The target was a Dabb family protein from Pararobbsia silviterrae, possibly a single domain of the full protein.

Target sequence: MPIRHIVLCQFRPDVPVSAQQDLIDKIEALGKIDGIRFEHFSSGRNVSEEGRSNGFESGFSMDFADAGALTAYLVHPEHQKLGAALVALLESGIDSLCVFDMDIGVHG

The binder was a nanobody, with this starting sequence: DVQLVESGGGLVQPGGSLRLSCAASESIIRYYIMAWYRQGPGEQRELVAVIAKNGMTNYADSVKGRFTISRDNAKNMVYLLMSNLRPEDTAVYYCNRAYYGPWGQGTQVTVSS

The predicted pose of the binder on its target:
């Protein structure tokens, strides 16, 4: 069951955009290290005009082949290090992080 | 919020063993990735071991082969079995839901002769 891992963030206002992007680039680079395999990494800022984003203005996503691949990523020490660094830059810590693991398999 | 309480630390000689325990305030620990961290004197907090919902584990290189993380979902507990302890393992040890705050008081492990 392929999974799209989606992460939305509320960075603190005092964190420069360059620092935000540097961290996101390091997360993208995790896809190239041993023990982590994902595809279709994307990142960007919110451009929604509907007023429903609840302050989440940045995000990224990537696709894992199955739950095992996602779990291997989540427990990897390099991911754990970057996850801690990410949370440290957020407006309200973990409350400024929204994670959605979408089942993108066959739909009926 | 889930509150996590660490225990089982103490003074031990090099080569010794300790088992640390992490008790959760709620019976939902089975749903989370859980981890042990440590912070030595004057050092930043570092990851030691992590265990996923499905039991998959990973370890910092410095403790591989010496430490074992485990969980007991029925008792709502996470453990760290530390063996062949070295002076550089001296630290306050913390249990957490993988890089998420807030942090508890931790449990002190001191390895000295």
């Amino acid at each position: 069951m392929p999974i799209r891992h989606i992460v939305l963030c509320q960075f603190r206002p005092d964190v420069p955009v360059s620092a935000q992007q540097d961290l996101i680039d390091k997360i993208e680079a995790l896809g190239k290290i041993d023990g982590i395999r994902f595809e279709h990494f994307s990142s960007g800022r919110n451009v929604s005009e509907e007023g429903r984003s609840n302050g989440f203005e940045s995000g990224f996503s990537m696709d894992f082949a199955d739950a095992g691949a996602l779990t291997a990523y989540l427990v990897h020490p390099e991911h754990q290090k970057l996850g801690a660094a990410l949370v440290a830059l957020l407006e309200s810590g973990i409350d400024s992080l929204c994670v959605f693991d979408m089942d993108i398999g066959v739909h009926g | 919020d889930v509150q996590l309480v660490e225990s089982g630390g103490g003074l031990v000689q090099p080569g010794g063993s300790l088992r640390l325990s992490c008790a959760a305030s709620e019976s939902i620990i089975r749903y989370y990735i859980m981890a042990w961290y440590r912070q030595g004197p004057g050092e930043q907090r570092e990851l030691v071991a992590v265990i996923a919902k499905n039991g998959m584990t990973n370890y910092a290189d410095s403790v591989k082969g010496r430490f074992t993380i485990s969980r007991d979902n029925a008792k709502n507990m996470v453990y760290l079995l530390m063996s062949n302890l070295r002076p550089e393992d001296t630290a306050v040890y913390y249990c957490n839901r993988a890089y998420y705050g807030p942090w508890g008081q931790g449990t002190q492990v001191t390895v000295s002769s």

Numbering runs sequentially along each chain, not by an antibody scheme. The site was a mostly helical surface spanning target G68 to I94, where nonpolar residues lay among polar ones such as T71, H79 and Q80. All structures and binding effects described here were inferred by computation, not observed.

Initially, binder I33 in CDR1 met target L74, while V50, M56 and N58 in CDR2 surrounded target V75. Framework L47 rested on target P77 and Q80. In CDR3, Y99 covered target H79, Q80, G83, A84 and V87, and Y100 reached target I94. Each trial mutated the incumbent, the best design up to that point.

## Trial 1: Across the three loops

The combination I33K, Y59D, A98I and Y99W was predicted to be damaging, and no reliable binding arrangement emerged. Lysine put a charge where isoleucine had met target L74, and tryptophan enlarged the ring lying over target G83 and A84. Either may have fitted poorly, but their effects could not be separated from the other mutations.

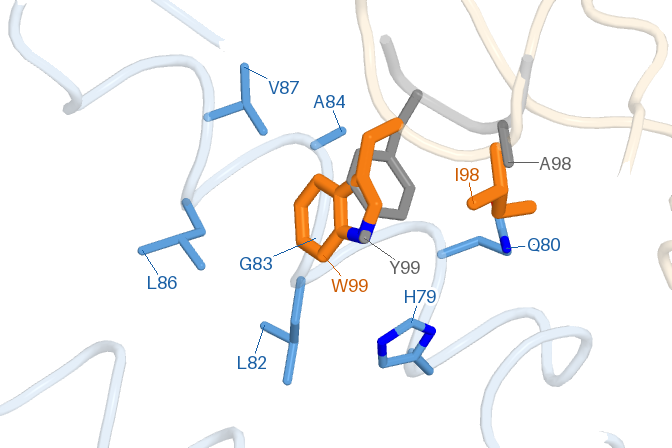
Y99W and A98I, overlaid on the earlier pose near target H79, Q80, G83, A84 and V87, with old side chains gray, new ones orange and target residues blue. Throughout, dashed lines are the polar contacts of just the one model drawn; some don't hold up in repeat predictions, and the text doesn't count them.

## Trial 2: Position 50

V50M was disfavored by the calculation. The compact CDR2 valine had sat against target V75, whereas the methionine variant could not be placed with confidence. Since both residues are hydrophobic, length or shape was the likelier problem.

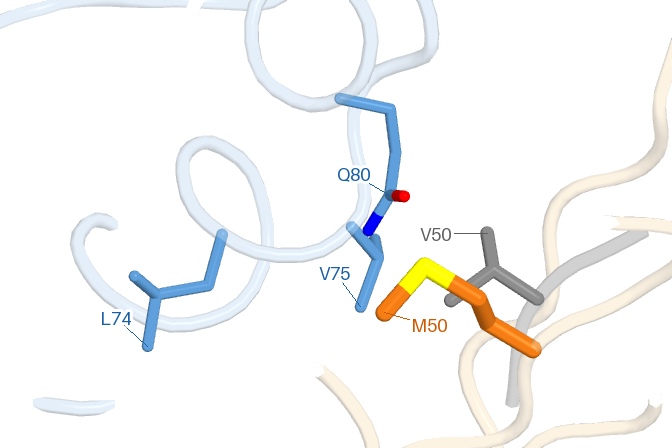
V50M beside target L74, V75 and Q80.

## Trial 3: Positions 97 and 99

Together, the CDR3 mutations R97G and Y99F were predicted to be strongly advantageous. F99 kept target Q80, G83, A84 and V87 but lost H79, and binder Y100 left target I94. Position 97 made no persistent contact before or after. Removing a hydroxyl may have suited the largely nonpolar patch, or glycine may have let the loop settle differently. Both mutations entered the incumbent.

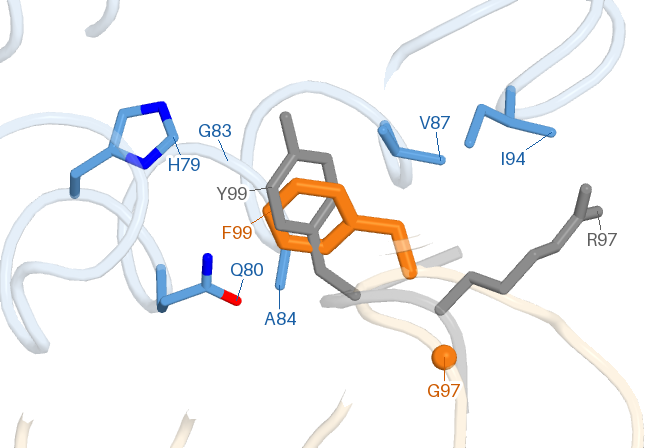
Y99F and R97G with target H79, Q80, G83, A84, V87 and I94.

## Trial 4: Positions 32, 50, 56 and 99

The calculation strongly disfavored Y32P, V50F, M56L and F99T in combination. The complex became uncertain. Threonine removed the ring from the patch around target G83, phenylalanine added bulk beside target V75, leucine reshaped a neighboring contact, and proline constrained CDR1. Any of these could have contributed.

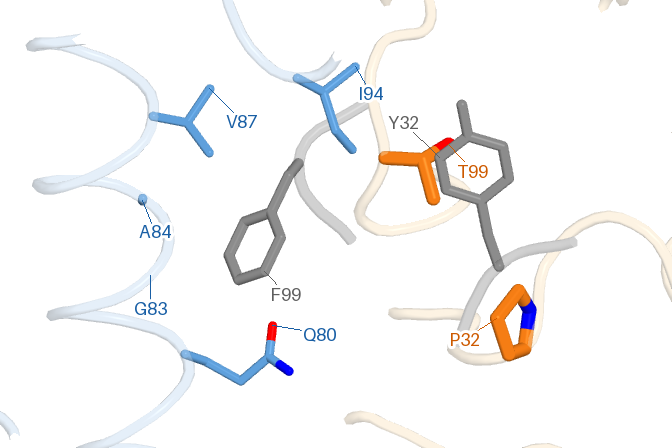
F99T and Y32P overlaid on the earlier pose, with target Q80, G83, A84, V87 and I94.

## Trial 5: Positions 33, 54, 57 and 99

I33R, N54T, T57D and F99E were jointly predicted to be highly damaging, leaving no dependable model of the complex. Binder I33 had lain against target L74 and V75, and F99 against A84 and V87. Burying charges on such surfaces is generally costly, a plausible explanation here. Binder N54 and T57 had only grazed the target.

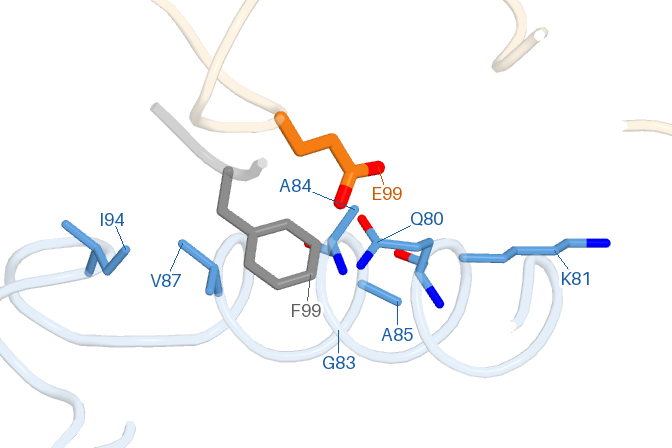
F99E overlaid on the earlier pose, near target Q80, G83, A84, V87 and I94.

## Trial 6: CDR2 and CDR3

A variant carrying N54D, M56I, A98W and F99Y was heavily disfavored by the calculation. Its placement was unresolved. Branched isoleucine replaced the flexible methionine spanning target T71, A72 and V75, while tryptophan may have crowded the space near target Q80 and I94. The restored hydroxyl at position 99 could not be judged separately.

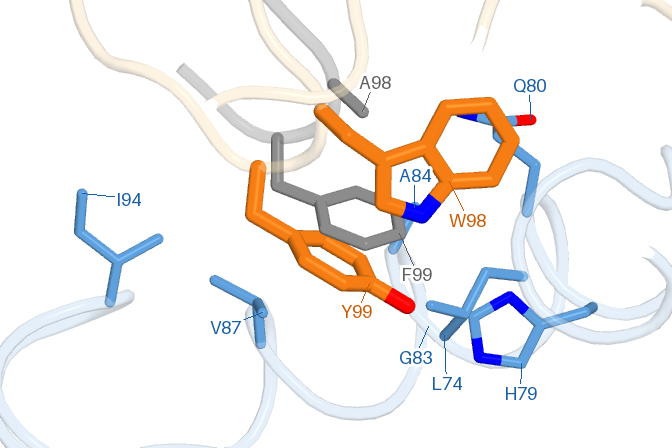
F99Y and A98W near target L74, H79, Q80, G83, A84, V87 and I94.

## Trial 7: Positions 58 and 59

Pairing N58S with Y59D was predicted to be very damaging. Yet S58 kept the contacts with target V75 and P77 and added a hydrogen bond to the V75 backbone, and binder V50 gained target Q80. D59, like the tyrosine, only brushed target P77. The contacts did not explain the loss, and a new hydrogen bond was no guarantee of improvement.

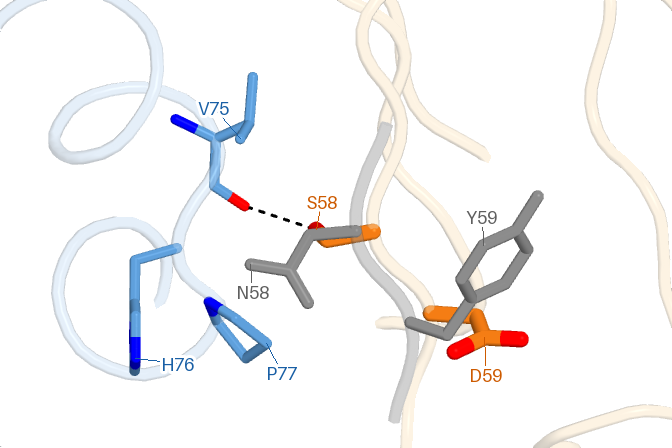
N58S and Y59D beside target V75, H76 and P77.

## Trial 8: Position 59

On its own, Y59V was disfavored by the calculation. Both residues made only glancing contact with target P77, so the interface offered no explanation. The aromatic ring may instead have supported the nanobody's own structure around CDR2.

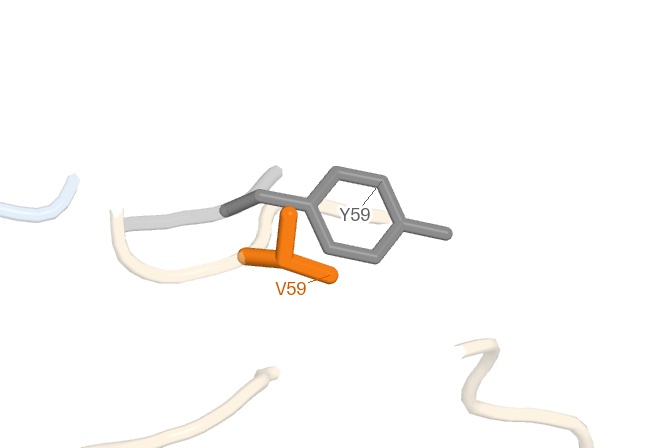
Y59V, with no target residue near enough to be drawn.

## Trial 9: Positions 52 and 99

A large disadvantage was predicted for A52V with F99Y. No convincing complex formed in the model. Valine added bulk where the CDR2 alanine had just reached target T71 and V75. Tyrosine had been compatible with the starting pose, so its return was not clearly the cause.

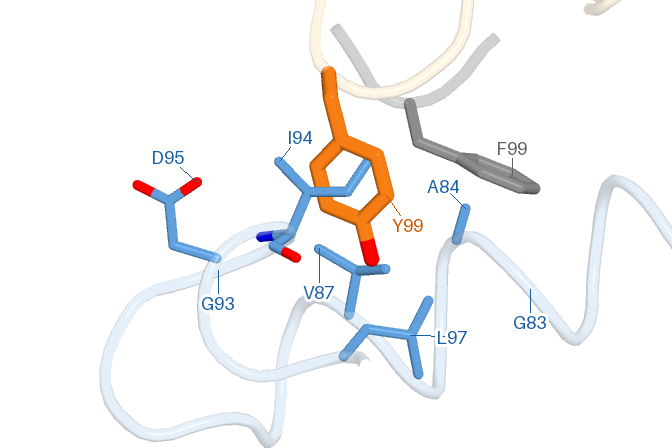
F99Y overlaid on the earlier pose, near target G83, A84, V87 and I94.

## Trial 10: CDR1 and position 54

The calculation favored the set Y31F, Y32F, I33V and N54E. Whereas Y32 had skimmed target I94, F32 settled against target T71 and L74. The shorter V33 kept L74 but gave up V75. Neither F31 nor E54 held a lasting contact. The new ring packing was a plausible source of the gain, though no mutation was isolated.

All four were carried forward. In this incumbent, binder F99 also reached target H79 and I94, and V50 touched target Q80.

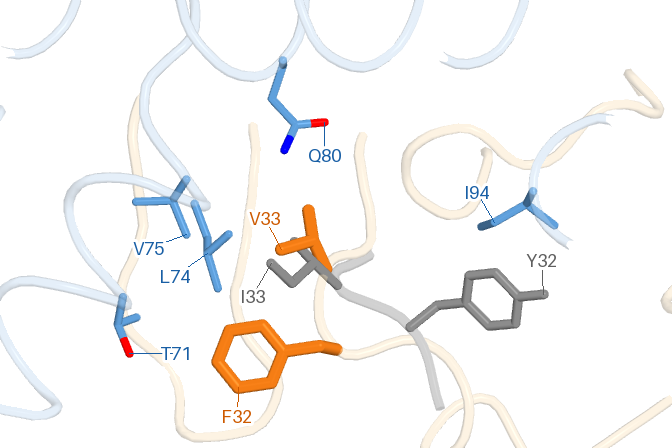
I33V and Y32F with target T71, L74, V75, Q80 and I94.

## Trial 11: Positions 50, 56, 98 and 99

V50L, M56N, A98L and F99W were predicted to be severely damaging as a group. The binder's position was no longer well defined. Three side chains grew near target Q80, suggesting crowding, and a polar amide replaced the methionine covering target T71, A72 and V75.

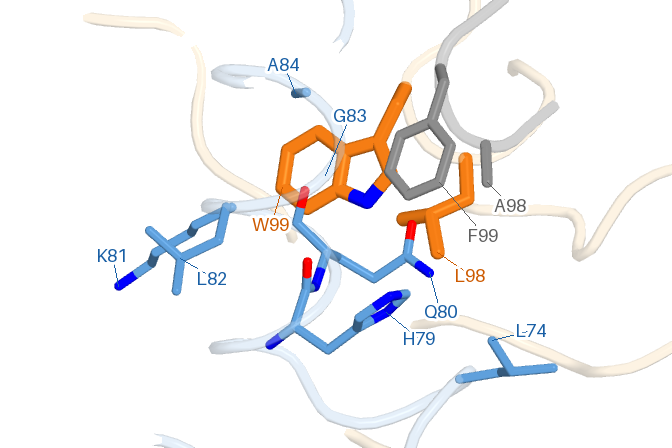
F99W and A98L overlaid on the earlier pose, near target L74, H79, Q80, G83 and A84.

## Trial 12: Position 101

The single mutation G101S was strongly disfavored by the calculation. This CDR3 glycine had no regular contact with the target, yet the serine variant lacked a trustworthy pose. Glycine permits backbone angles that other residues resist, and the loop may have needed them to present F99.

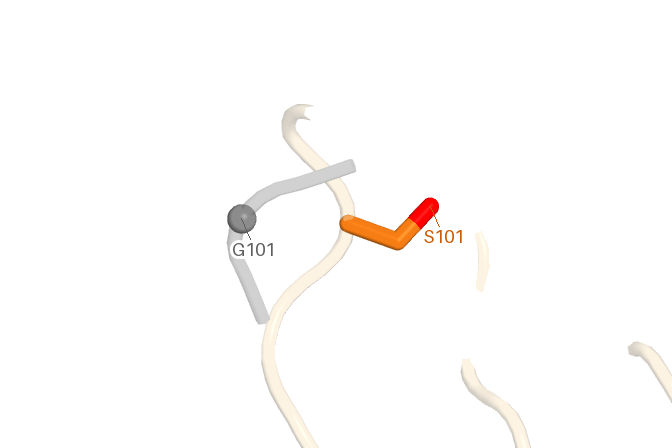
G101S overlaid on the earlier pose, with no target residue near enough to be drawn.

## Trial 13: Position 59 again

Y59F was predicted to be advantageous, and it joined the incumbent. The marginal contact with target P77 was unchanged and did not account for the gain. Taken with the valine result, this suggested that the position benefited from a ring but not from its hydroxyl.

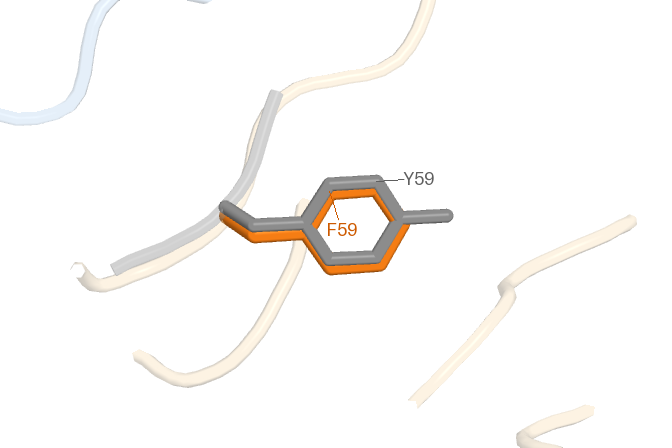
Y59F, with no target residue close enough to appear.

## Trial 14: Positions 56 and 58

The CDR2 pair M56H and N58M was heavily disfavored by the calculation. The original residues had flanked target V75, with M56 extending to target T71 and A72 and N58 to target P77. A rigid, polar ring and a longer chain may have spoiled that fit, as the variant had no well-supported placement.

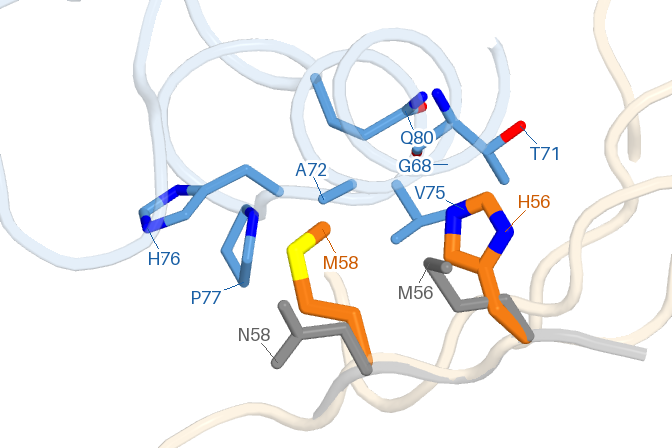
M56H and N58M overlaid on the earlier pose, near target T71, A72, V75, H76 and P77.

## Trial 15: Positions 32 and 99

Combining F32M and F99N was predicted to be highly damaging. M32 kept target T71 but lost L74, and N99 merely grazed target Q80, abandoning the rest of the ring's patch. Binder E54 gained a hydrogen bond to target T71 and Y100 regained target I94, but these apparently could not offset the lost aromatic packing.

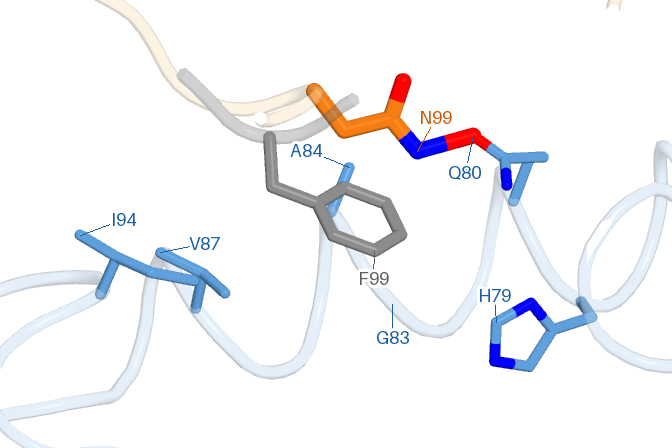
F99N with target H79, Q80, G83, A84, V87 and I94.

## Trial 16: Position 99

The calculation disfavored F99L. Leucine retained only target G83, losing H79, Q80, A84, V87 and I94, although binder Y100 picked up V87. Hydrophobicity alone thus seemed insufficient. The small target residues G83 and A84 probably left a shallow surface better covered by a flat ring.

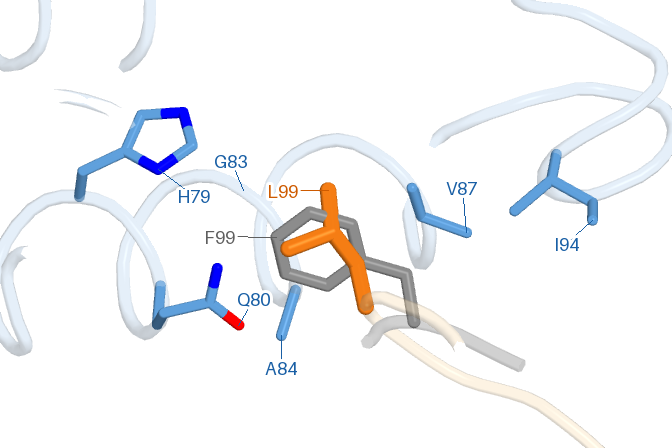
F99L with target H79, Q80, G83, A84, V87 and I94.

## The resulting design

The best design came from trial 13 and carried Y31F, Y32F, I33V, N54E, Y59F, R97G and Y99F. It was strongly favored over the start, and its interface was predicted with confidence.

Final sequence: DVQLVESGGGLVQPGGSLRLSCAASESIIRFFVMAWYRQGPGEQRELVAVIAKEGMTNFADSVKGRFTISRDNAKNMVYLLMSNLRPEDTAVYYCNGAFYGPWGQGTQVTVSS

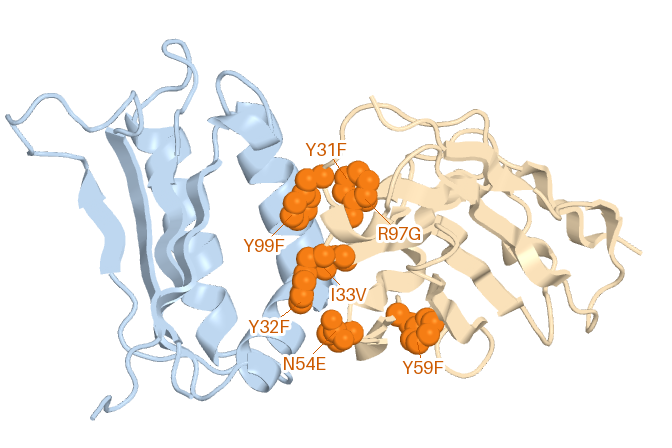
The whole final complex, with the target pale blue, the binder pale orange and side chains that differ from the start as orange spheres.

## What the target wanted

The predictions favored phenylalanine at binder position 99, spread across target H79, Q80, G83, A84, V87 and I94. Leucine was inferior, and variants with polar, charged or larger residues there also lost, though always alongside other mutations. A second phenylalanine at 32 and a small aliphatic residue at 33 covered target L74.

Around target V75 and P77, the calculation favored keeping compact V50, flexible M56 and N58, with framework L47 lying alongside. Away from the main contacts, it preferred phenylalanine at 59 and glycine at 101, while glycine at 97 was supported only together with F99. The predictions argued against charges on the nonpolar patches, extra bulk at binder positions 50, 52 and 98, and giving up broad ring packing for an isolated hydrogen bond.